# Mutating an antibody against a gelsolin-like domain

An arginine stood near the start of a target helix, its positive charge set among methionine, leucine and alanine side chains. That helix, with the neighboring strands and loops, formed the site for an antibody Fv on a gelsolin-like domain-containing protein from a Thorarchaeota archaeon.

Target sequence: MARGFELLEDGTHPAVEVKKESLQSTKVFCVVDNSTHSVYLWKGSQSGMRKQLAGALAATEIRLECGERFKVQAIDQGEEPPGFLSLFEVETV

Starting antibody: VH: EVQLVESGGGLVQPGGSLRLSCAASEFTFSKHFMSWVRQAPGKGLEWVSVILGPEVTFYADSVKGRFTISRDNSKNTLYLQMNSLRAEDTGVYYCARDPLRGEDYWGQGTLVTVSS VL: DIQMTQSPSSLSASVGDRVTITCQASQDVGNYLNWYQQKPGKAPKLLIFDATKLQTGVPSRFSASGSGTDFTFTISSLQPEDIATYYCHQDGSRTATFGQGTRLEIK

Computed backbone of the complex, before any changes:
Amino acid sequence: MARGFELLEDGTHPAVEVKKESLQSTKVFCVVDNSTHSVYLWKGSQSGMRKQLAGALAATEIRLECGERFKVQAIDQGEEPPGFLSLFEVETV
Amino acid sequence: EVQLVESGGGLVQPGGSLRLSCAASEFTFSKHFMSWVRQAPGKGLEWVSVILGPEVTFYADSVKGRFTISRDNSKNTLYLQMNSLRAEDTGVYYCARDPLRGEDYWGQGTLVTVSS
Amino acid sequence: DIQMTQSPSSLSASVGDRVTITCQASQDVGNYLNWYQQKPGKAPKLLIFDATKLQTGVPSRFSASGSGTDFTFTISSLQPEDIATYYCHQDGSRTATFGQGTRLEIK
Repeated sequence: MARGFELLEDGTHPAVEVKKESLQSTKVFCVVDNSTHSVYLWKGSQSGMRKQLAGALAATEIRLECGERFKVQAIDQGEEPPGFLSLFEVETV
Repeated sequence: EVQLVESGGGLVQPGGSLRLSCAASEFTFSKHFMSWVRQAPGKGLEWVSVILGPEVTFYADSVKGRFTISRDNSKNTLYLQMNSLRAEDTGVYYCARDPLRGEDYWGQGTLVTVSS
Repeated sequence: DIQMTQSPSSLSASVGDRVTITCQASQDVGNYLNWYQQKPGKAPKLLIFDATKLQTGVPSRFSASGSGTDFTFTISSLQPEDIATYYCHQDGSRTATFGQGTRLEIK
């Protein structure tokens, strides 16, 4: 599981645990990976432009809070890079 | 008050390229989405593209693959690189600011004419 | 892209009349529907955002309602300065789309 934020319709982005099953096509998430200094913006394929834009704004704000070394990386559903997917290869024990 | 000034329009042949610029002032440019919207002579408005950062861009289907939106936050400037231009790309191109509730400020526009 | 269809395409009305323009989206856009005014030779001006919310500085004679696919824009008492073309605009799908516009004239 990964530390993240879900973008809601009202523009808020509450913190959530992001699991692979959380990545539903209508949703947008921000996922922080401290090991690679990445803020991933994951965009569900059925999510609308307003939610995706709100997500982009939130990702930028999260990057600034994390530090200058962090970079925002936008991800379209179905085009996830292996580094992003590895965050959900869970060995919680 | 917000100011947006477009430039770079002109006459170009079909298949040609053109780069538009939009100089922004009187607001924190780096924190706002920026849009291009166009209007063919005597026609309605057509949304073209929006950007926040390099990895966060959206395009109308009619321009995807041919146009590239970009920005330089150190220069407070928005760009639109237009390649493989067609006659139907002719129009006034407006630069606009989007605070996630529609485009609230618009420039005066710059005319692009694609003609043999 | 989502198709946005405005009705009517043009209309004439007298000062003081109630004017109504409708907009229909080809797919559900929720509340993500905005209304713009464009006077001849000028850039568009945002009047209403998020289906019903009046932009700051816009007179209260302008209002709008609707959600999903069917939206209505109203001028309660037409004024001479309201001569313009009006556009609906959705930004709730993966792309943004304007309606074809409604040209409003004074009789």

All structures and effects on binding described here came from computational prediction, not from experiments. Residues are numbered sequentially along each chain, with H: marking the heavy chain, L: the light chain and no prefix the target.

In the starting model, the arginine, R50, formed salt bridges with L:D50 and L:D91. Heavy-chain side chains covered M49, L53, A56 and L57 along the helix. Each variant was made from the running best, initially this design, and compared with it.

## H:E103→F

H:E103, in CDR-H3, had no steady contact with the target. With phenylalanine there, predicted binding was reduced, and the model could not place the antibody confidently. The contacts offered no explanation, and the starting design was kept.

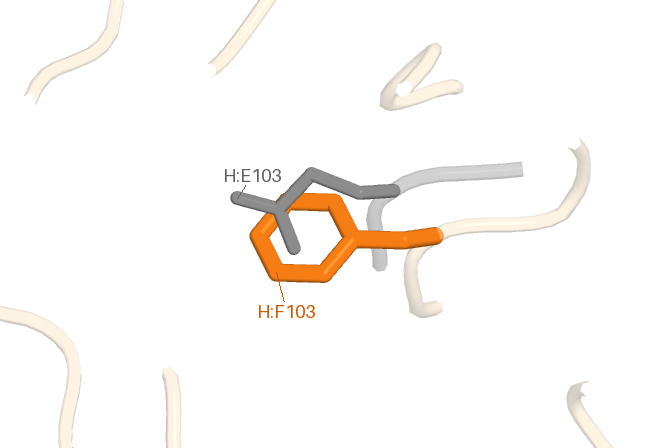
H:E103→F, with the old side chain gray and the new one orange; target residues, blue in the close-ups, are too distant to appear here. Here and below, any dashes link polar atoms that lie close in one sampled model; the text follows the consensus of the predictions, so the two can differ.

## H:F58→Y + H:E103→F

H:F58, in CDR-H2, rested against M49, Q52 and L53. It gained a hydroxyl group, while the distant H:E103 again became phenylalanine. The variant ranked lower and had no reliable pose. Since H:E103→F had been unfavorable alone, the tyrosine's own effect remained unclear.

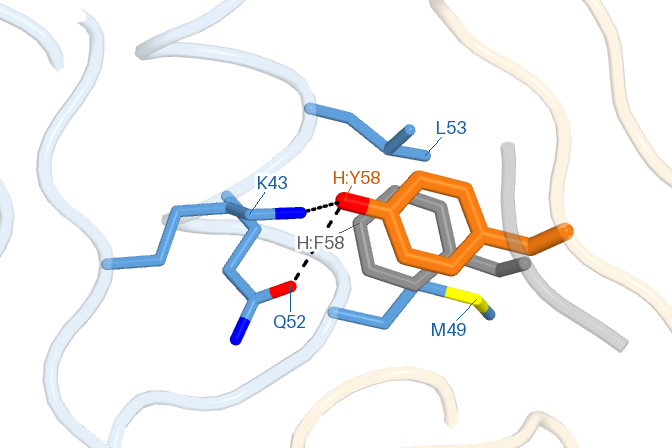
H:F58→Y beside target K43, M49, Q52 and L53.

## H:V56→D + L:D91→E + L:G92→P

H:V56 touched A56. In CDR-L3, L:D91 held R50 through both a salt bridge and a backbone hydrogen bond, and L:G92 grazed G48, M49 and R50. Predicted binding was weaker, with no dependable pose. A charge beside alanine, a longer acid or a proline-stiffened loop could each have been responsible.

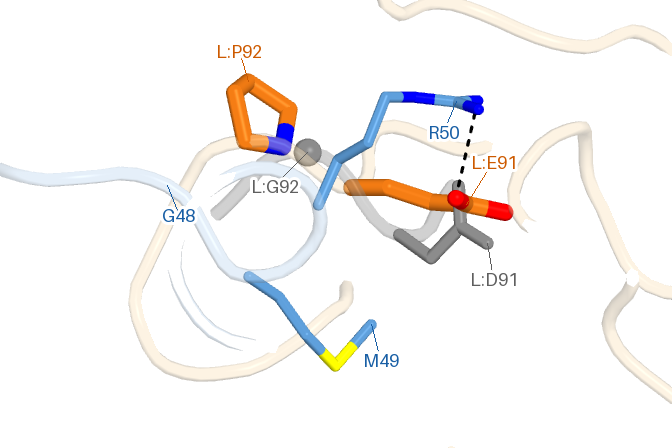
L:D91→E and L:G92→P near target G48, M49 and R50.

## H:L52→Q + H:V56→Y + L:S93→R

H:L52 and H:V56 both lay against A56, while L:S93 made a backbone hydrogen bond with M49. The combination was computed to be unfavorable, and its placement was uncertain. Polar or bulky replacements may have suited the small, nonpolar A56 poorly, but no mutation was isolated.

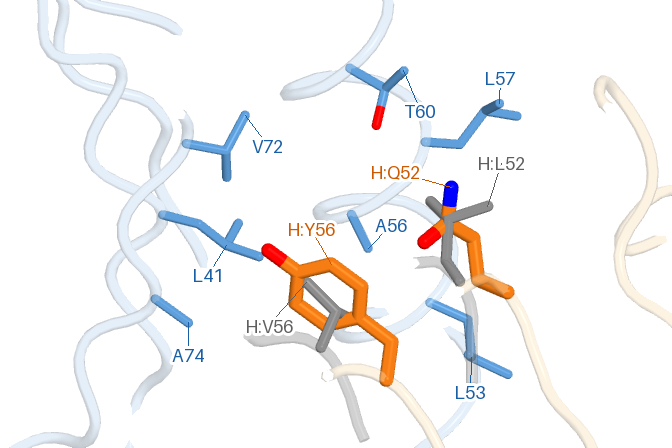
H:V56→Y and H:L52→Q near target L53, A56, L57 and T60.

## H:E55→Y + H:F58→L

In CDR-H2, H:E55 only brushed the strand residues V72 and A74, whereas H:F58 contacted M49, Q52 and L53. Predicted binding was improved, and this variant became the running best.

H:Y55 settled against T60 and V72, and H:L58 retained only M49. H:L52 gained contact with L53, while L:D91 lost its packing against R50 but kept the salt bridge. An aromatic ring plausibly suited the largely nonpolar patch better than a carboxylate, although either mutation could have supplied the gain.

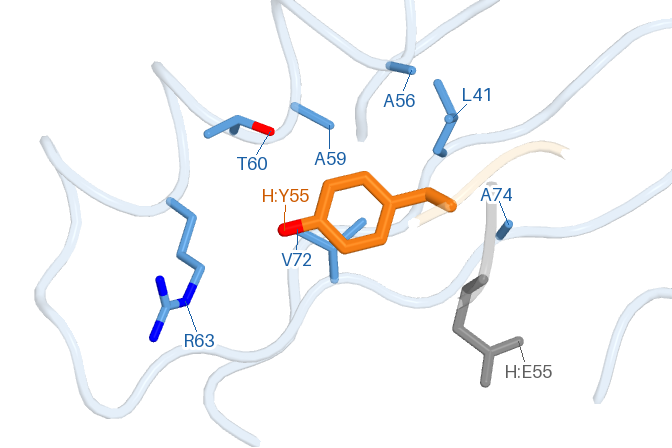
H:E55→Y among target L41, A56, T60, V72 and A74.

## H:Y55→E + H:E103→F

H:Y55, lying against T60 and V72, reverted to glutamate, and the noncontacting H:E103 became phenylalanine. The variant ranked lower. H:E55 barely reached A74, H:F103 found no steady partner, and H:L52 lost L53, though L:D91 packed against R50 again. This fitted a useful role for the tyrosine, but H:E103→F confounded the comparison.

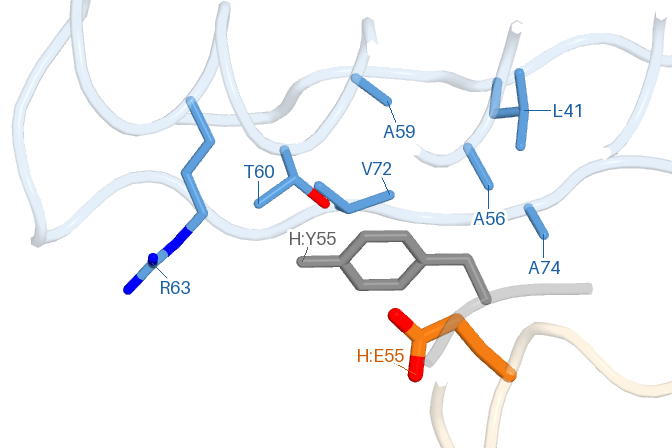
H:Y55→E facing target T60, V72 and A74.

## H:L100→D + L:T95→K

H:L100, in CDR-H3, leaned on L53, and L:T95 made glancing contact with M49. Predicted binding was much weaker, and no convincing pose emerged. Both mutations put a charge beside a hydrophobic side chain, where shedding water would probably have been costly.

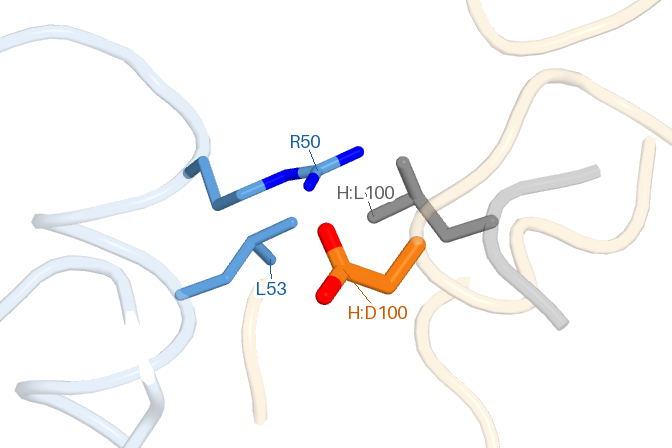
H:L100→D beside target R50 and L53.

## H:Y55→V + L:A96→L

H:Y55 covered T60 and V72, while L:A96 only just reached M49. This pair ranked far lower and could not be positioned with confidence. Valine may have been too short to replace the ring, or leucine too large for the space beside M49.

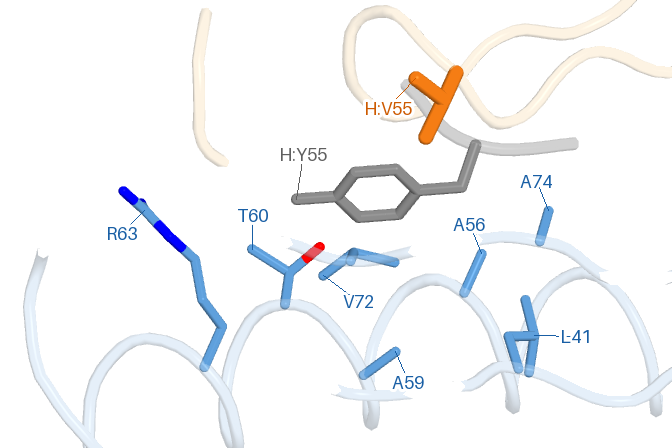
H:Y55→V opposite target A56, T60, V72 and A74.

## L:Y32→W + L:D91→L

Both original residues met R50: L:Y32, in CDR-L1, lay along it, and L:D91 paired with its charge. Predicted binding was sharply reduced, leaving the pose unresolved. Leucine could not form the salt bridge, a likely cost, and the larger tryptophan may also have crowded the arginine.

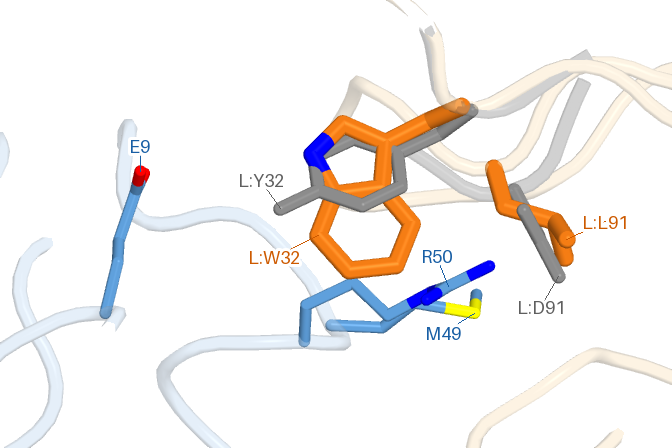
L:Y32→W and L:D91→L laid onto the earlier design's pose, near target E9, M49 and R50.

## H:Y55→R + L:R94→Y

H:Y55 contacted T60 and V72, and L:R94 formed a salt bridge with D76 in the running best. The mutations were computed to be strongly unfavorable, with no trustworthy pose. They brought a charge to the patch around V72 and removed an ion pair elsewhere, and either might have mattered.

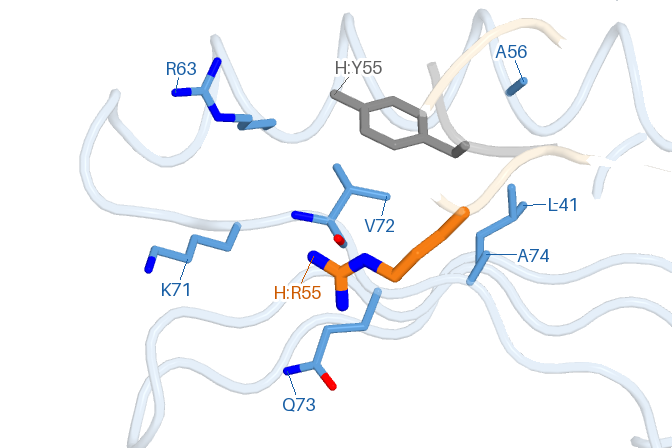
H:Y55→R laid onto the earlier design's pose, near target L41, R63, V72 and A74.

## H:L58→V + L:D91→G

H:L58 touched M49, and L:D91 supplied a counter-charge to R50. With both shortened, the variant ranked much lower and lacked a credible pose. Losing the acid was again a plausible cause, although every replacement of L:D91 had come with other mutations.

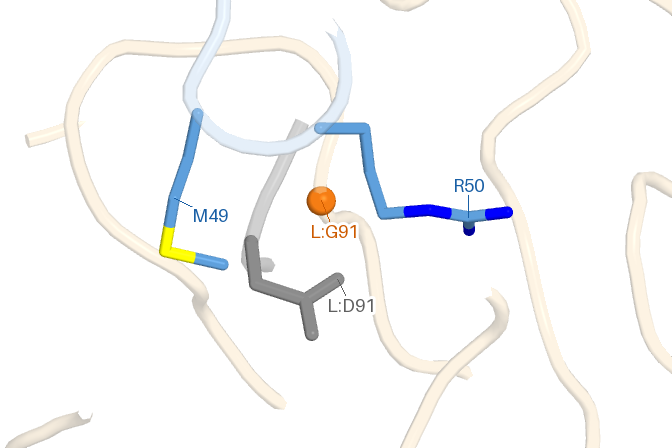
L:D91→G next to target M49 and R50.

## H:F33→A

H:F33, in CDR-H1, pressed its ring against L53 and L57. Alanine greatly improved predicted binding, giving a new running best.

H:A33 still touched L53, and contacts appeared elsewhere. H:Y55 gave up T60 but gained a backbone hydrogen bond to K43, H:V56 reached Q52, and H:L100 reached A54. Because this mutation stood alone, the gain belonged to it. The ring had probably kept the surrounding loops from settling against the helix, despite making hydrophobic contacts of its own.

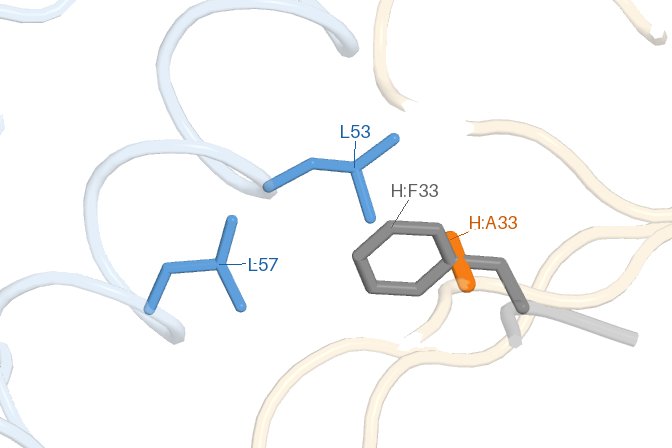
H:F33→A facing target L53 and L57.

## H:L58→Y

H:L58 contacted only M49. Tyrosine in its place made predicted binding far weaker.

The new ring touched M49, Q52 and L53 and hydrogen-bonded to Q52, and H:V56 gained A56. However, H:A33 lost L53, and H:Y55 lost both A56 and its bond to K43. The larger residue apparently improved its own contacts at the expense of its neighbors' fit.

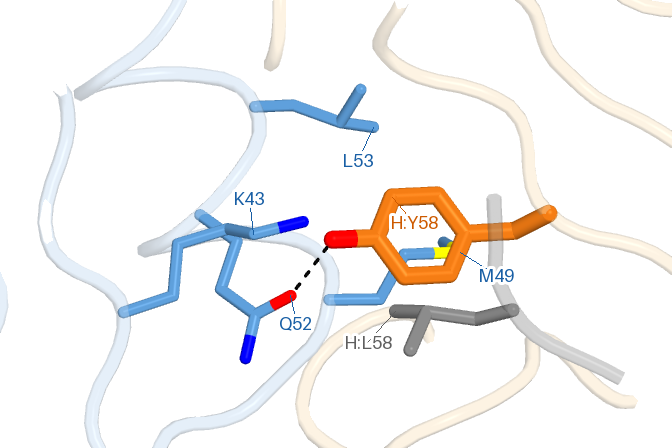
H:L58→Y among target K43, M49, Q52 and L53.

## H:L100→V + L:A96→S

H:L100 lay against L53, A54 and L57 and made a backbone hydrogen bond to R50, while L:A96 touched M49. The variant ranked higher and became the running best.

H:V100 kept these contacts except for L57, and L:S96 stayed against M49. The contacts did not explain the gain. Unlike the earlier aspartate and leucine at these positions, however, the replacements kept H:100 nonpolar and L:96 small.

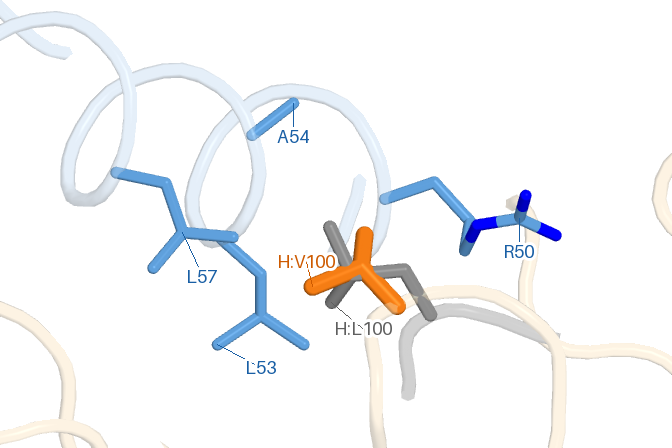
H:L100→V beside target R50, L53, A54 and L57.

## H:L52→V + L:D50→M

H:L52 spanned L53, A56 and L57, and L:D50, in CDR-L2, formed a salt bridge with R50. Predicted binding was reduced.

H:V52 kept the same partners, L:M50 merely skimmed E9, and H:D98 took up a salt bridge with R50. H:Y55 gained a hydrogen bond to T60 but lost K43 and A74, while H:V56 traded Q52 for A56. With the ion pair replaced, the shift in CDR-H2 may have been the greater cost.

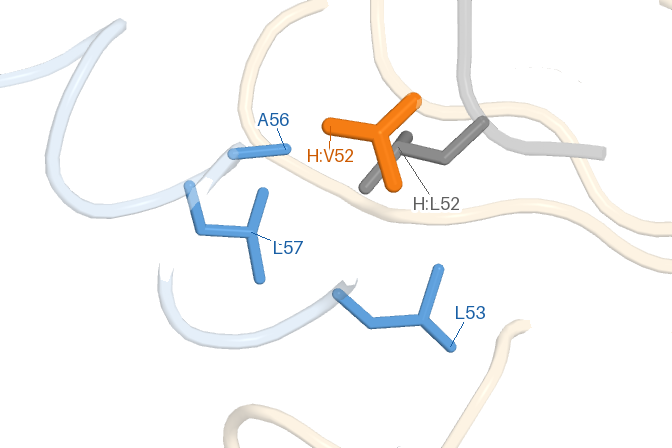
H:L52→V against target L53, A56 and L57.

## H:P54→S + L:D50→N + L:R94→N

H:P54 had no steady target contact, and L:D50 paired with R50. L:R94 now lay loosely along S45, S47, G48, M49 and Q52. Predicted binding was stronger, and all three mutations entered the running best.

L:N94 hydrogen-bonded to Q52 and to the backbone of S45 and G48. H:S54 brushed A74, L:N50 grazed E9 and D10, and H:D98 again paired with R50. H:Y55 regained T60, and H:R101 replaced H:L52 against L57, while H:V100 lost its hydrogen bond to R50 and L:Y32 its bond to the E9 backbone. The short asparagine amide seemed well matched to the exposed loop backbone, though its share of the gain was not isolated.

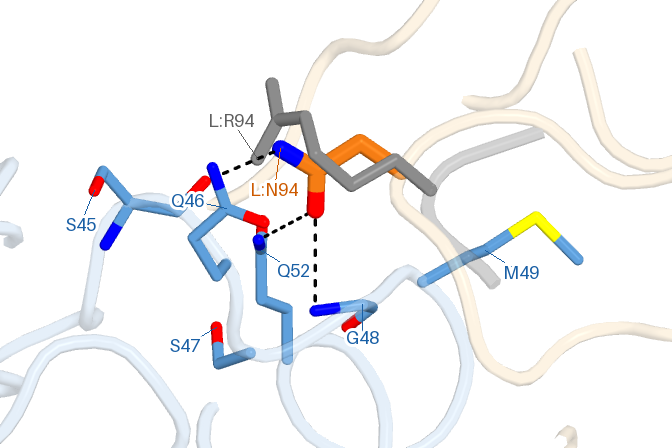
L:R94→N beside target S45, G48 and Q52.

## H:L58→F

H:L58, still touching M49, reverted to the starting phenylalanine. This was computed to be highly unfavorable.

The ring reached Q52 as well as M49, but H:V50 lost M49, H:Y55 lost T60, and L:N94 lost its bond to G48. Phenylalanine and tyrosine had now each ranked far below leucine as single mutations, suggesting that the problem was ring bulk rather than the hydroxyl.

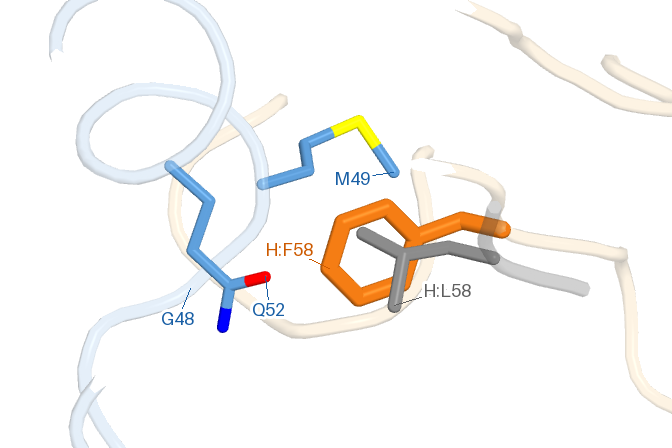
H:L58→F near target G48, M49 and Q52.

## L:Y32→N + L:N94→S

L:Y32 lay against E9 and R50, and L:N94 hydrogen-bonded to S45, G48 and Q52. The variant ranked far lower.

L:N32 bonded to E9 and still touched R50, but L:S94 only skimmed S47, G48 and M49. The H:D98 salt bridge and the H:Y55 contact with T60 disappeared, H:L52 replaced H:R101 at L57, and H:V100 regained its bond to R50. Serine was probably too short to reproduce the amide's bonds, though losing the tyrosine ring may also have contributed.

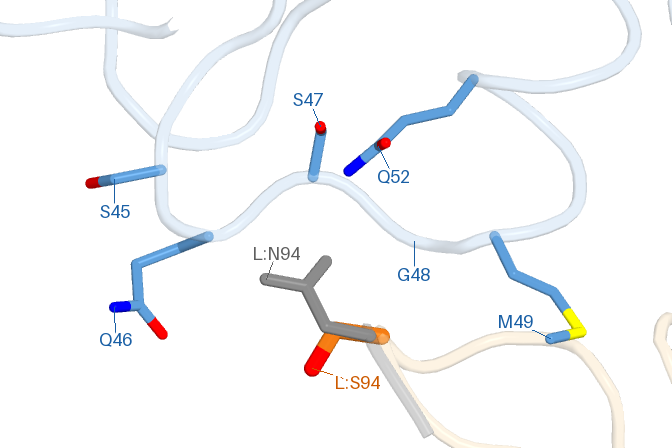
L:N94→S near target S45, S47, G48, M49 and Q52.

## The final design and the target's preferences

The best design carried H:F33→A + H:P54→S + H:E55→Y + H:F58→L + H:L100→V + L:D50→N + L:R94→N + L:A96→S. It ranked far higher than the start, and its interface was predicted with confidence.

Final antibody: VH: EVQLVESGGGLVQPGGSLRLSCAASEFTFSKHAMSWVRQAPGKGLEWVSVILGSYVTLYADSVKGRFTISRDNSKNTLYLQMNSLRAEDTGVYYCARDPVRGEDYWGQGTLVTVSS VL: DIQMTQSPSSLSASVGDRVTITCQASQDVGNYLNWYQQKPGKAPKLLIFNATKLQTGVPSRFSASGSGTDFTFTISSLQPEDIATYYCHQDGSNTSTFGQGTRLEIK

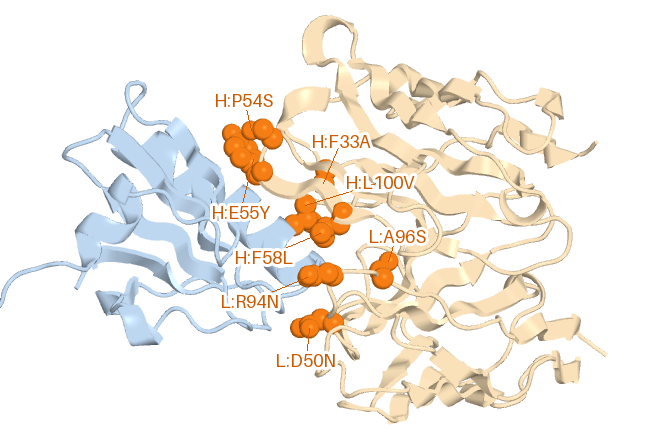
The final complex, with the target pale blue, the antibody pale orange and side chains that differ from the start as orange spheres.

Around R50, the predictions favored acidic partners at L:D91 and H:D98, with the ring of L:Y32 alongside, while the acid at L:50 was dispensable. Around M49, they favored the framework residue H:W47, aliphatic H:V50 and H:L58, a small residue at L:96, and a backbone hydrogen bond from L:S93.

Along L53, A56 and L57, the preferred surface was mostly compact and nonpolar, built from H:L52, H:V56 and H:V100, with alanine leaving room at H:33. At the edges, the higher-ranking designs used tyrosine at H:55 to cover T60, V72 and A74 and bond to K43, and asparagine at L:94 to bond to S45, G48 and Q52.

The clearest features to avoid were aromatic rings at H:33 and H:58, each tested by single mutation, and phenylalanine at H:103. Combined mutations also argued against replacing L:D91 or H:Y55 and against placing new charges on the hydrophobic helix face. Overall, the predictions favored side chains that let their neighbors fit, even when a larger residue touched more of the target.